# Minibinder substitutions against a Paenibacillus acetyl-CoA acetyltransferase

Target, acetyl-CoA acetyltransferase from Paenibacillus: MMNEPIQQQLQPLYQADPAMVQSVKSARDRVHDVARHCLNRPVRVHTMAGHVHEGVIVHVDDDHLYIRVTVHDQTRGFFNPLASAYAYNDVILPLVLYNLLAITLLYT

Starting minibinder: SLSPEEKEKIIEEYLRQVLKFLKDPRKREALVKEDYLRKFLEKAREYISSGKLELPENVKELWEEVVKEYEEAVANQ

In silico complex, binder last:
Amino acid sequence: MMNEPIQQQLQPLYQADPAMVQSVKSARDRVHDVARHCLNRPVRVHTMAGHVHEGVIVHVDDDHLYIRVTVHDQTRGFFNPLASAYAYNDVILPLVLYNLLAITLLYT
Amino acid sequence: SLSPEEKEKIIEEYLRQVLKFLKDPRKREALVKEDYLRKFLEKAREYISSGKLELPENVKELWEEVVKEYEEAVANQ
């Protein structure tokens, strides 16, 4: 007969599968590494929300990348309402690494 | 095309994100780097003072708080 010495006081309402957790962490680490290699370069970034951002990656930390977005051409379905309010302006937009689906290096 | 109300909400959300990050020592350096945020804030002031950009009062107050926190972050570099 097995002894179980522990009584649980709290139970989570949700518990992620350990394999899923590891996959999410691995994807974040890969996105982080890619973003760092694209530092100071123009990229196109796709997010889980379906947004597309084009600009230059200016900084990366543990959970965000920071992209300088400029309104030059909105033909790719990207919408930057901050730029539309000011006609032309650069903005630094923090993007959560876990939300990124793709980073594509652009040549300008 | 976005309505004026939709544009105002997006501007407000951006300013709230920027304010939160300016108050976080781990995040603020990225926002003050190379003067891009300063240029954004200066252009916004120009548009507001000329009447080209009209913001709800709560968004104007948020903008002023962002300017204050930005200037403090730069002073502490």

All structures and binding outcomes were computed predictions rather than measurements.

## Contacts with the target's strands and loops

Trial 1 made L31P+Y36A in the starting design, the first reference. Binder L31 had rested on target I92, while Y36 had hydrogen-bonded to target R68 and touched D90 and I92. The reference was predicted to remain by far the better binder. The variant had no reliable placement. Proline may have disrupted helix 2, though the substitutions were not separated.

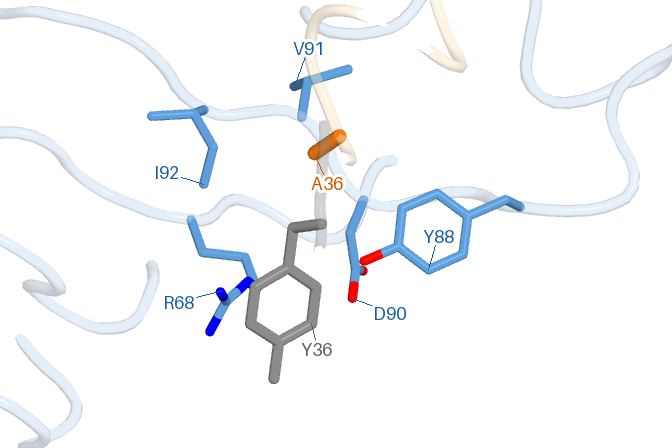
Y36A beside target R68, D90 and I92, with the old side chain gray, the new one orange and target residues blue. These views use one predicted model apiece and draw its polar contacts as dashes; the text counts only contacts that most of the models share.

Trial 2 combined K27V+A44S. Binder K27 had formed salt bridges with target D61 and D63 and a hydrogen bond to H64; A44 had grazed target Y86. With this pair, the binder was predicted to hold the target far less firmly. Its position became uncertain, plausibly because valine could not pair with the aspartates.

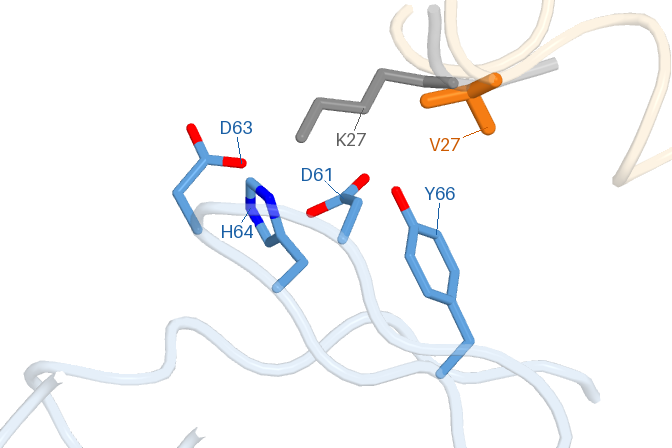
K27V overlaid on the earlier pose, near target D61, D63 and H64.

Trial 3, Y14M, replaced a tyrosine that had packed against target L82, I92 and L93 and hydrogen-bonded to the I92 backbone. Against the reference, the variant lost heavily on predicted affinity. No dependable complex emerged. Methionine kept some hydrophobicity, so the ring, its hydroxyl or both probably mattered.

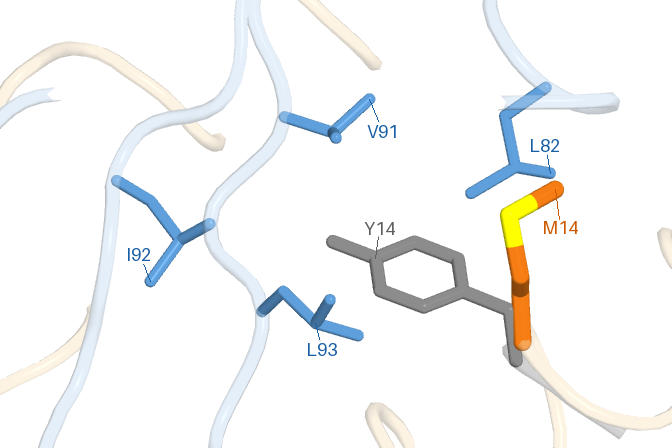
Y14M overlaid on the earlier pose, near target L82, I92 and L93.

Trial 4 made I10A+F40L. Binder I10 had touched target P81, and F40 had lain against target L82, Y86 and V91. The pair lowered predicted affinity. The new contacts could not be assigned, but shrinking both side chains likely left this nonpolar surface less well covered.

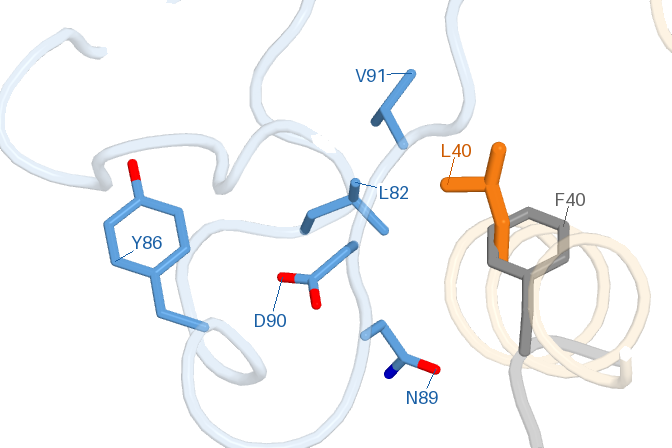
F40L beside target L82, Y86 and V91.

Trial 5, Y36S, removed the tyrosine that had met target R68, D90 and I92. The binder bearing it was predicted to outperform the reference and took its place. S36 touched only target I92, but binder K33 gained packing and a hydrogen bond with target H59, and binder E34 reached target V58. The smaller residue may have let its neighbors settle closer.

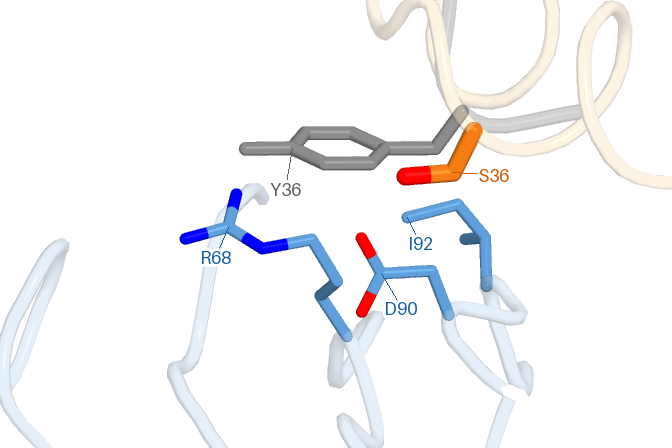
Y36S beside target R68, D90 and I92.

## Around target Y86 and Y88

Trial 6 introduced E8N+A44T at two positions without steady target contacts. The reference was predicted to be outperformed, and both substitutions were carried forward. T44 hydrogen-bonded to target Y88, and N8 brushed target Y86. Binder I11 gained target Y88, S36 gained target D90, and Y47 hydrogen-bonded to the target's A87 backbone, although K33 lost target H59. Better anchoring of this target loop seemed a likely cause, but neither substitution was tested alone.

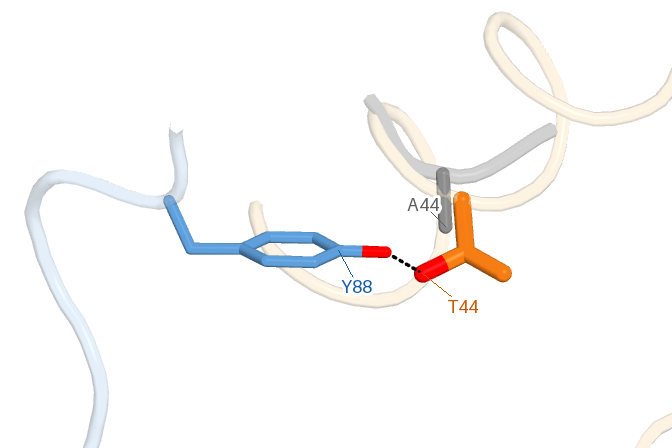
A44T beside target Y88.

Trial 7 made N8H+K39H. Binder N8 had lightly touched target Y86, and K39 had formed a salt bridge with target D90. The modelled binder held the target less firmly. H8 had no steady contact, and H39 only skimmed target Y88. Binder K7 lost target Y86, while I11 and T44 lost target Y88. Removing the charge pair may have loosened the whole patch.

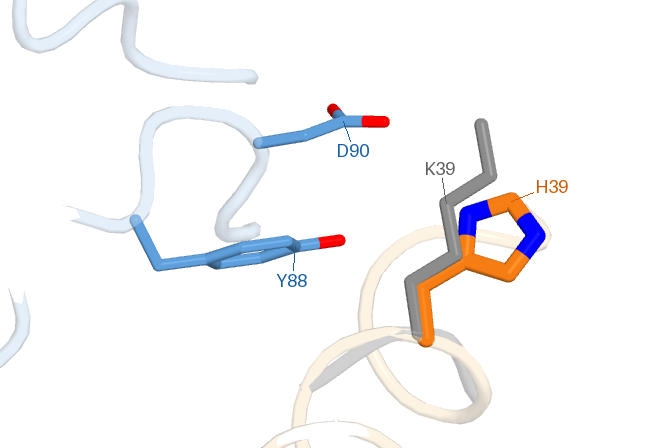
K39H beside target Y88 and D90.

Trial 8, K7M, changed a lysine that had lain along target A85 and Y86. The variant lost to the reference on computed affinity. M7 kept only A85, and the binder shifted: F40 gained target Y86, but L2, I10 and I11 lost target S84, A85 and Y88, respectively. Lysine apparently helped position helix 1.

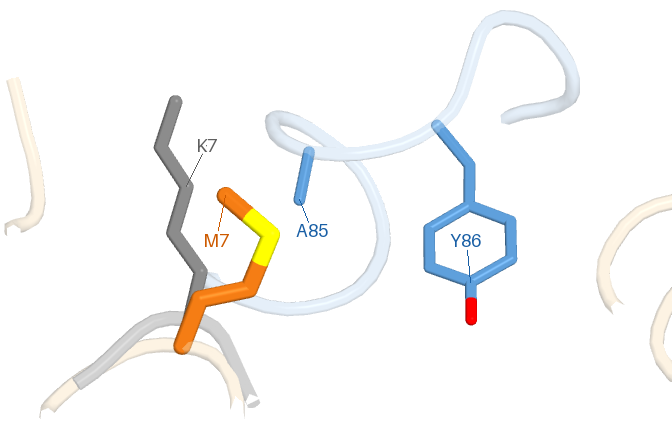
K7M beside target A85 and Y86.

## The target's strand surface and nearby residues

Trial 9 paired K7L+Y14L. Binder K7 had touched target A85 and Y86, while Y14 had engaged target L82, I92 and L93. Predicted affinity fell sharply. No trustworthy pose remained. Like methionine, leucine at position 14 lacked the ring and the hydroxyl that bonded to the target backbone, a plausible cause, though K7L may have contributed.

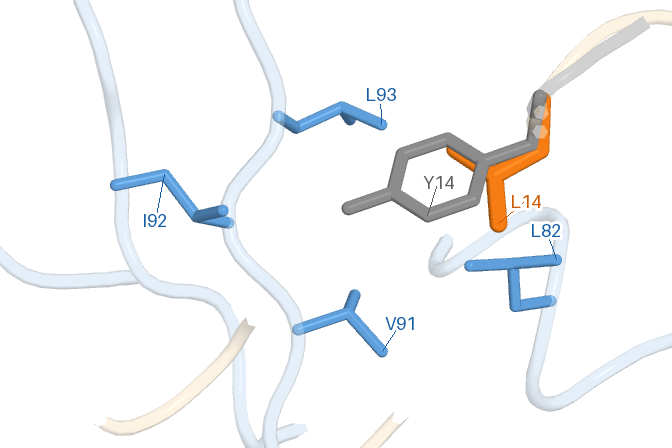
Y14L overlaid on the earlier pose, near target L82, I92 and L93.

Trial 10, F21K, replaced a ring seated against target H64, Y66 and P94. The binder bearing it was predicted to fall far short of the reference. It could not be placed with confidence. A flexible, charged side chain was probably a poor match for a patch made of rings.

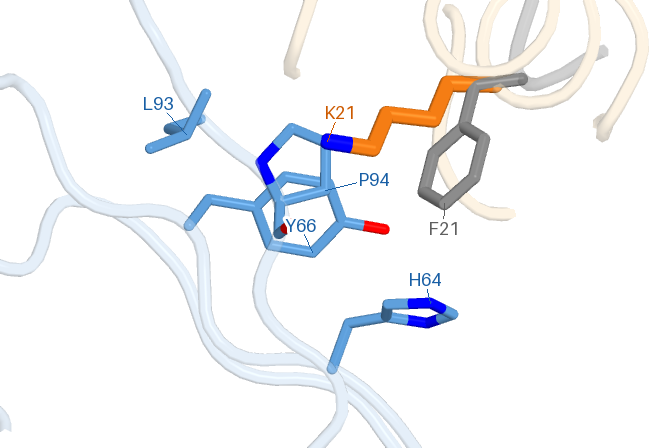
F21K overlaid on the earlier pose, near target H64, Y66 and P94.

Trial 11, A30T, enlarged an alanine that had touched target H59 and Y66. The reference was predicted to be roughly matched as a binder, and was retained. T30 kept both contacts and added a hydrogen bond to H59, while binder I11 lost target Y88. The gain and loss may have cancelled.

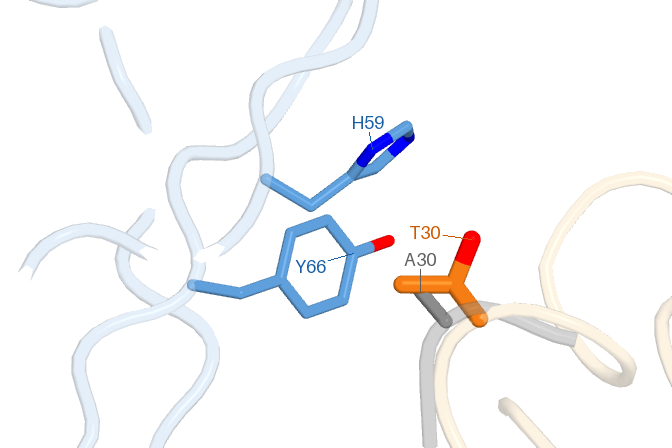
A30T beside target H59 and Y66.

Trial 12 made L31K+E34A. Binder L31 had contacted target Y66 and I92; E34 had touched target V58 and I92 and formed a salt bridge with R68. With both changes, the binder was expected to hold the target much less firmly. The binding geometry was unresolved. Either a charge on the nonpolar patch or the missing salt bridge could have been responsible.

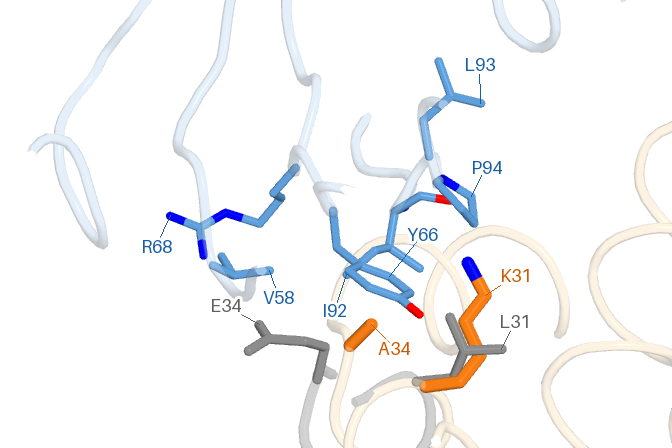
L31K+E34A overlaid on the earlier pose, near target V58, Y66, R68 and I92.

Trial 13, L31V, changed only the leucine against target Y66 and I92. The variant lost to the reference by a wide margin in predicted affinity. No reliable arrangement was found. Hydrophobicity alone seemed insufficient here, since valine is nonpolar but shorter and less suited to a helix.

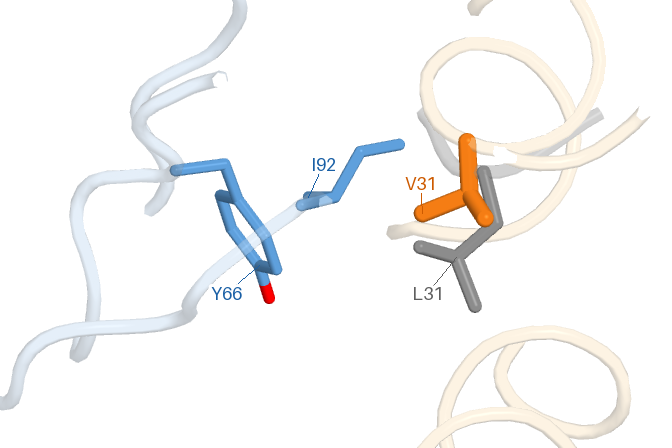
L31V beside target Y66 and I92.

Trial 14 combined I11K+K27V. Binder I11 had rested on target Y86 and Y88, and K27 had engaged target D61, D63 and H64. The pair greatly lowered computed affinity. Its contacts remained uncertain. Both variants containing K27V had now fared poorly, suggesting that the salt bridges mattered, although K27V was never isolated.

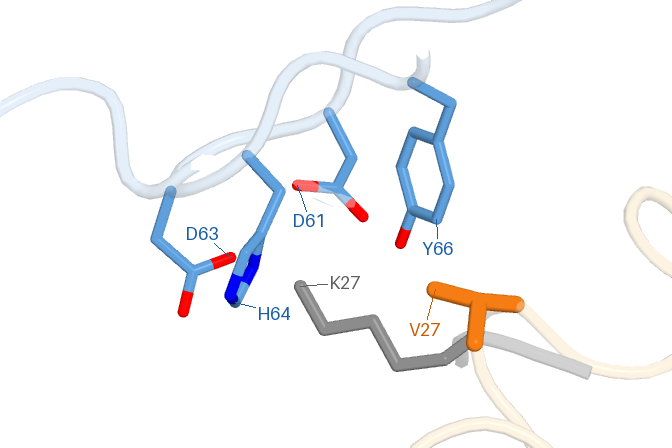
K27V overlaid on the earlier pose, near target D61, D63, H64 and Y66.

Trial 15 made Q17V+A30I. Binder Q17 had touched target P94 and hydrogen-bonded to its backbone; A30 had met target H59 and Y66. The binder bearing both was predicted to outperform the reference and replaced it. V17 and I30 kept the same packing partners, without the hydrogen bond. Binder L2, K7 and I10 gained target P81, L82 and F78, respectively, while L2, I10 and I11 lost target S84, A85 and Y86. Fuller nonpolar packing may have outweighed the losses, though each substitution's share was unknown.

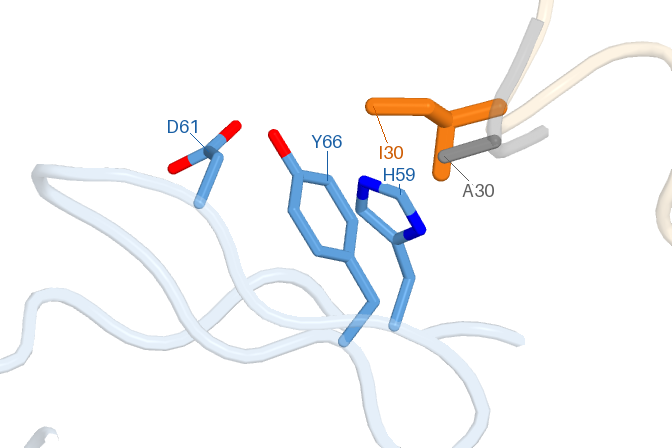
A30I beside target H59, D61 and Y66.

## The face of binder helix 3

Trial 16, Y47W, replaced a tyrosine that had packed against target Y86 and Y88 and hydrogen-bonded to the A87 backbone. The reference was predicted to stay the better binder. W47 retained both aromatic partners but lost the hydrogen bond, suggesting that a larger ring could not make up for the hydroxyl.

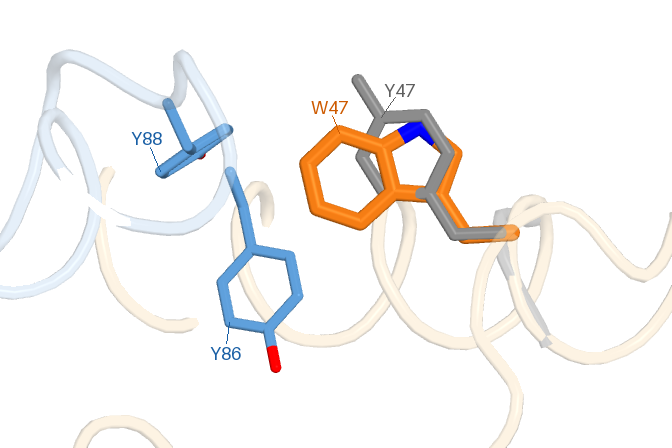
Y47W beside target Y86 and Y88, with the old binder overlaid on the new pose.

Trial 17, S36V, changed a serine that by then touched target R68, D90 and V91 and hydrogen-bonded to the I92 backbone. The modelled binder held the target far less firmly. V36 touched all four residues without that bond, while binder L31 lost target Y66 and F40 lost target F79. The site probably favored a small polar group able to approach the backbone.

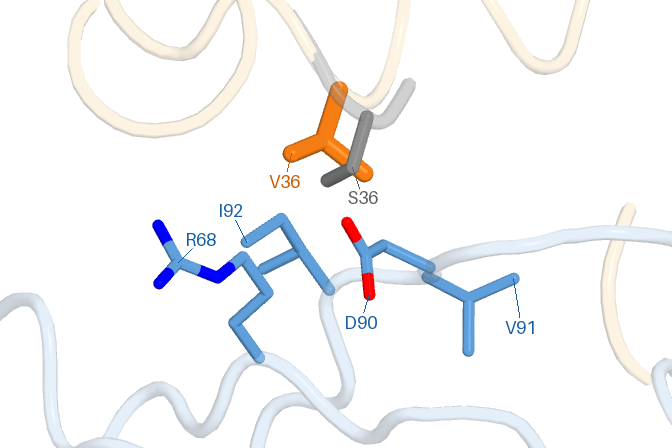
S36V beside target R68, D90, V91 and I92.

Trial 18 made F40L+K52L. Binder F40 had lain against target F79 and Y88, and K52 had grazed target A85 and Y86. Against the reference, the variant lost heavily on predicted affinity. The binder shifted, with L40 meeting target L82, Y86 and Y88, and L52 making no steady contact. Binder Y14 gained target L82, but L2 lost target P81 and K7 lost target L82 and A85. As in trial 4, losing the ring may have unseated the binder, but F40L was never tested alone.

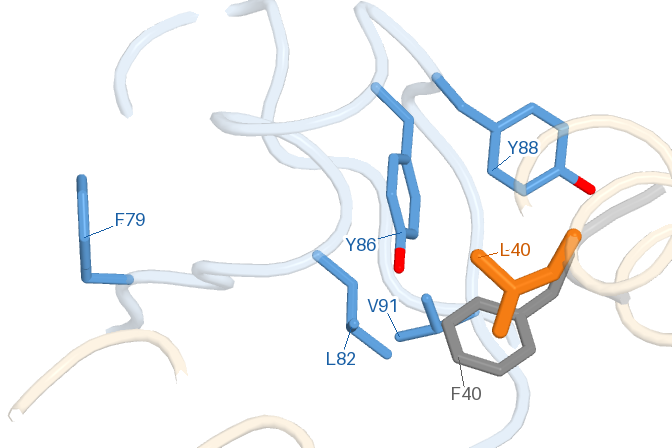
F40L beside target F79, L82, Y86 and Y88.

## The whole interface

The best design carried E8N+Q17V+A30I+Y36S+A44T and was predicted to bind far better than the start, with a confidently modelled interface.

Final sequence: SLSPEEKNKIIEEYLRVVLKFLKDPRKREILVKEDSLRKFLEKTREYISSGKLELPENVKELWEEVVKEYEEAVANQ

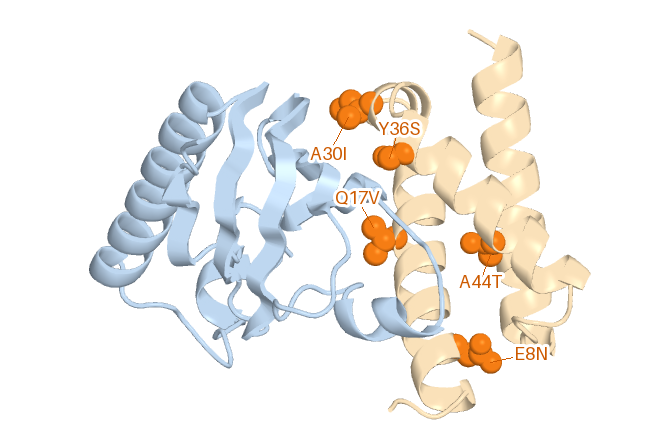
The final complex, with the target pale blue, the binder pale orange and side chains that differ from the start as orange spheres.

Along the target's strands, the predictions favored binder Y14 against target I92 and L93, an aromatic F21 against target H64, Y66 and P94, and leucine's reach at position 31. Nonpolar V17 and I30 were favored as a pair, and position 36 did best with a small serine able to bond to the target's I92 backbone. Around target F79 and Y86 to Y88, the preferred binder residues were K7, an aromatic F40, and the hydroxyl-bearing T44 and Y47. Binder K27 and E34 supplied complementary charges, the former for target D61 and D63 and the latter for target R68. Support for positions 27, 34, 40 and 44 came only from paired substitutions.

The predictions argued against removing the rings at binder positions 14, 21 and 40, shortening L31, placing lysine on nonpolar patches, or giving up salt bridges. They also disfavored losing the hydroxyls at positions 14, 36 and 47 that reached the target's backbone.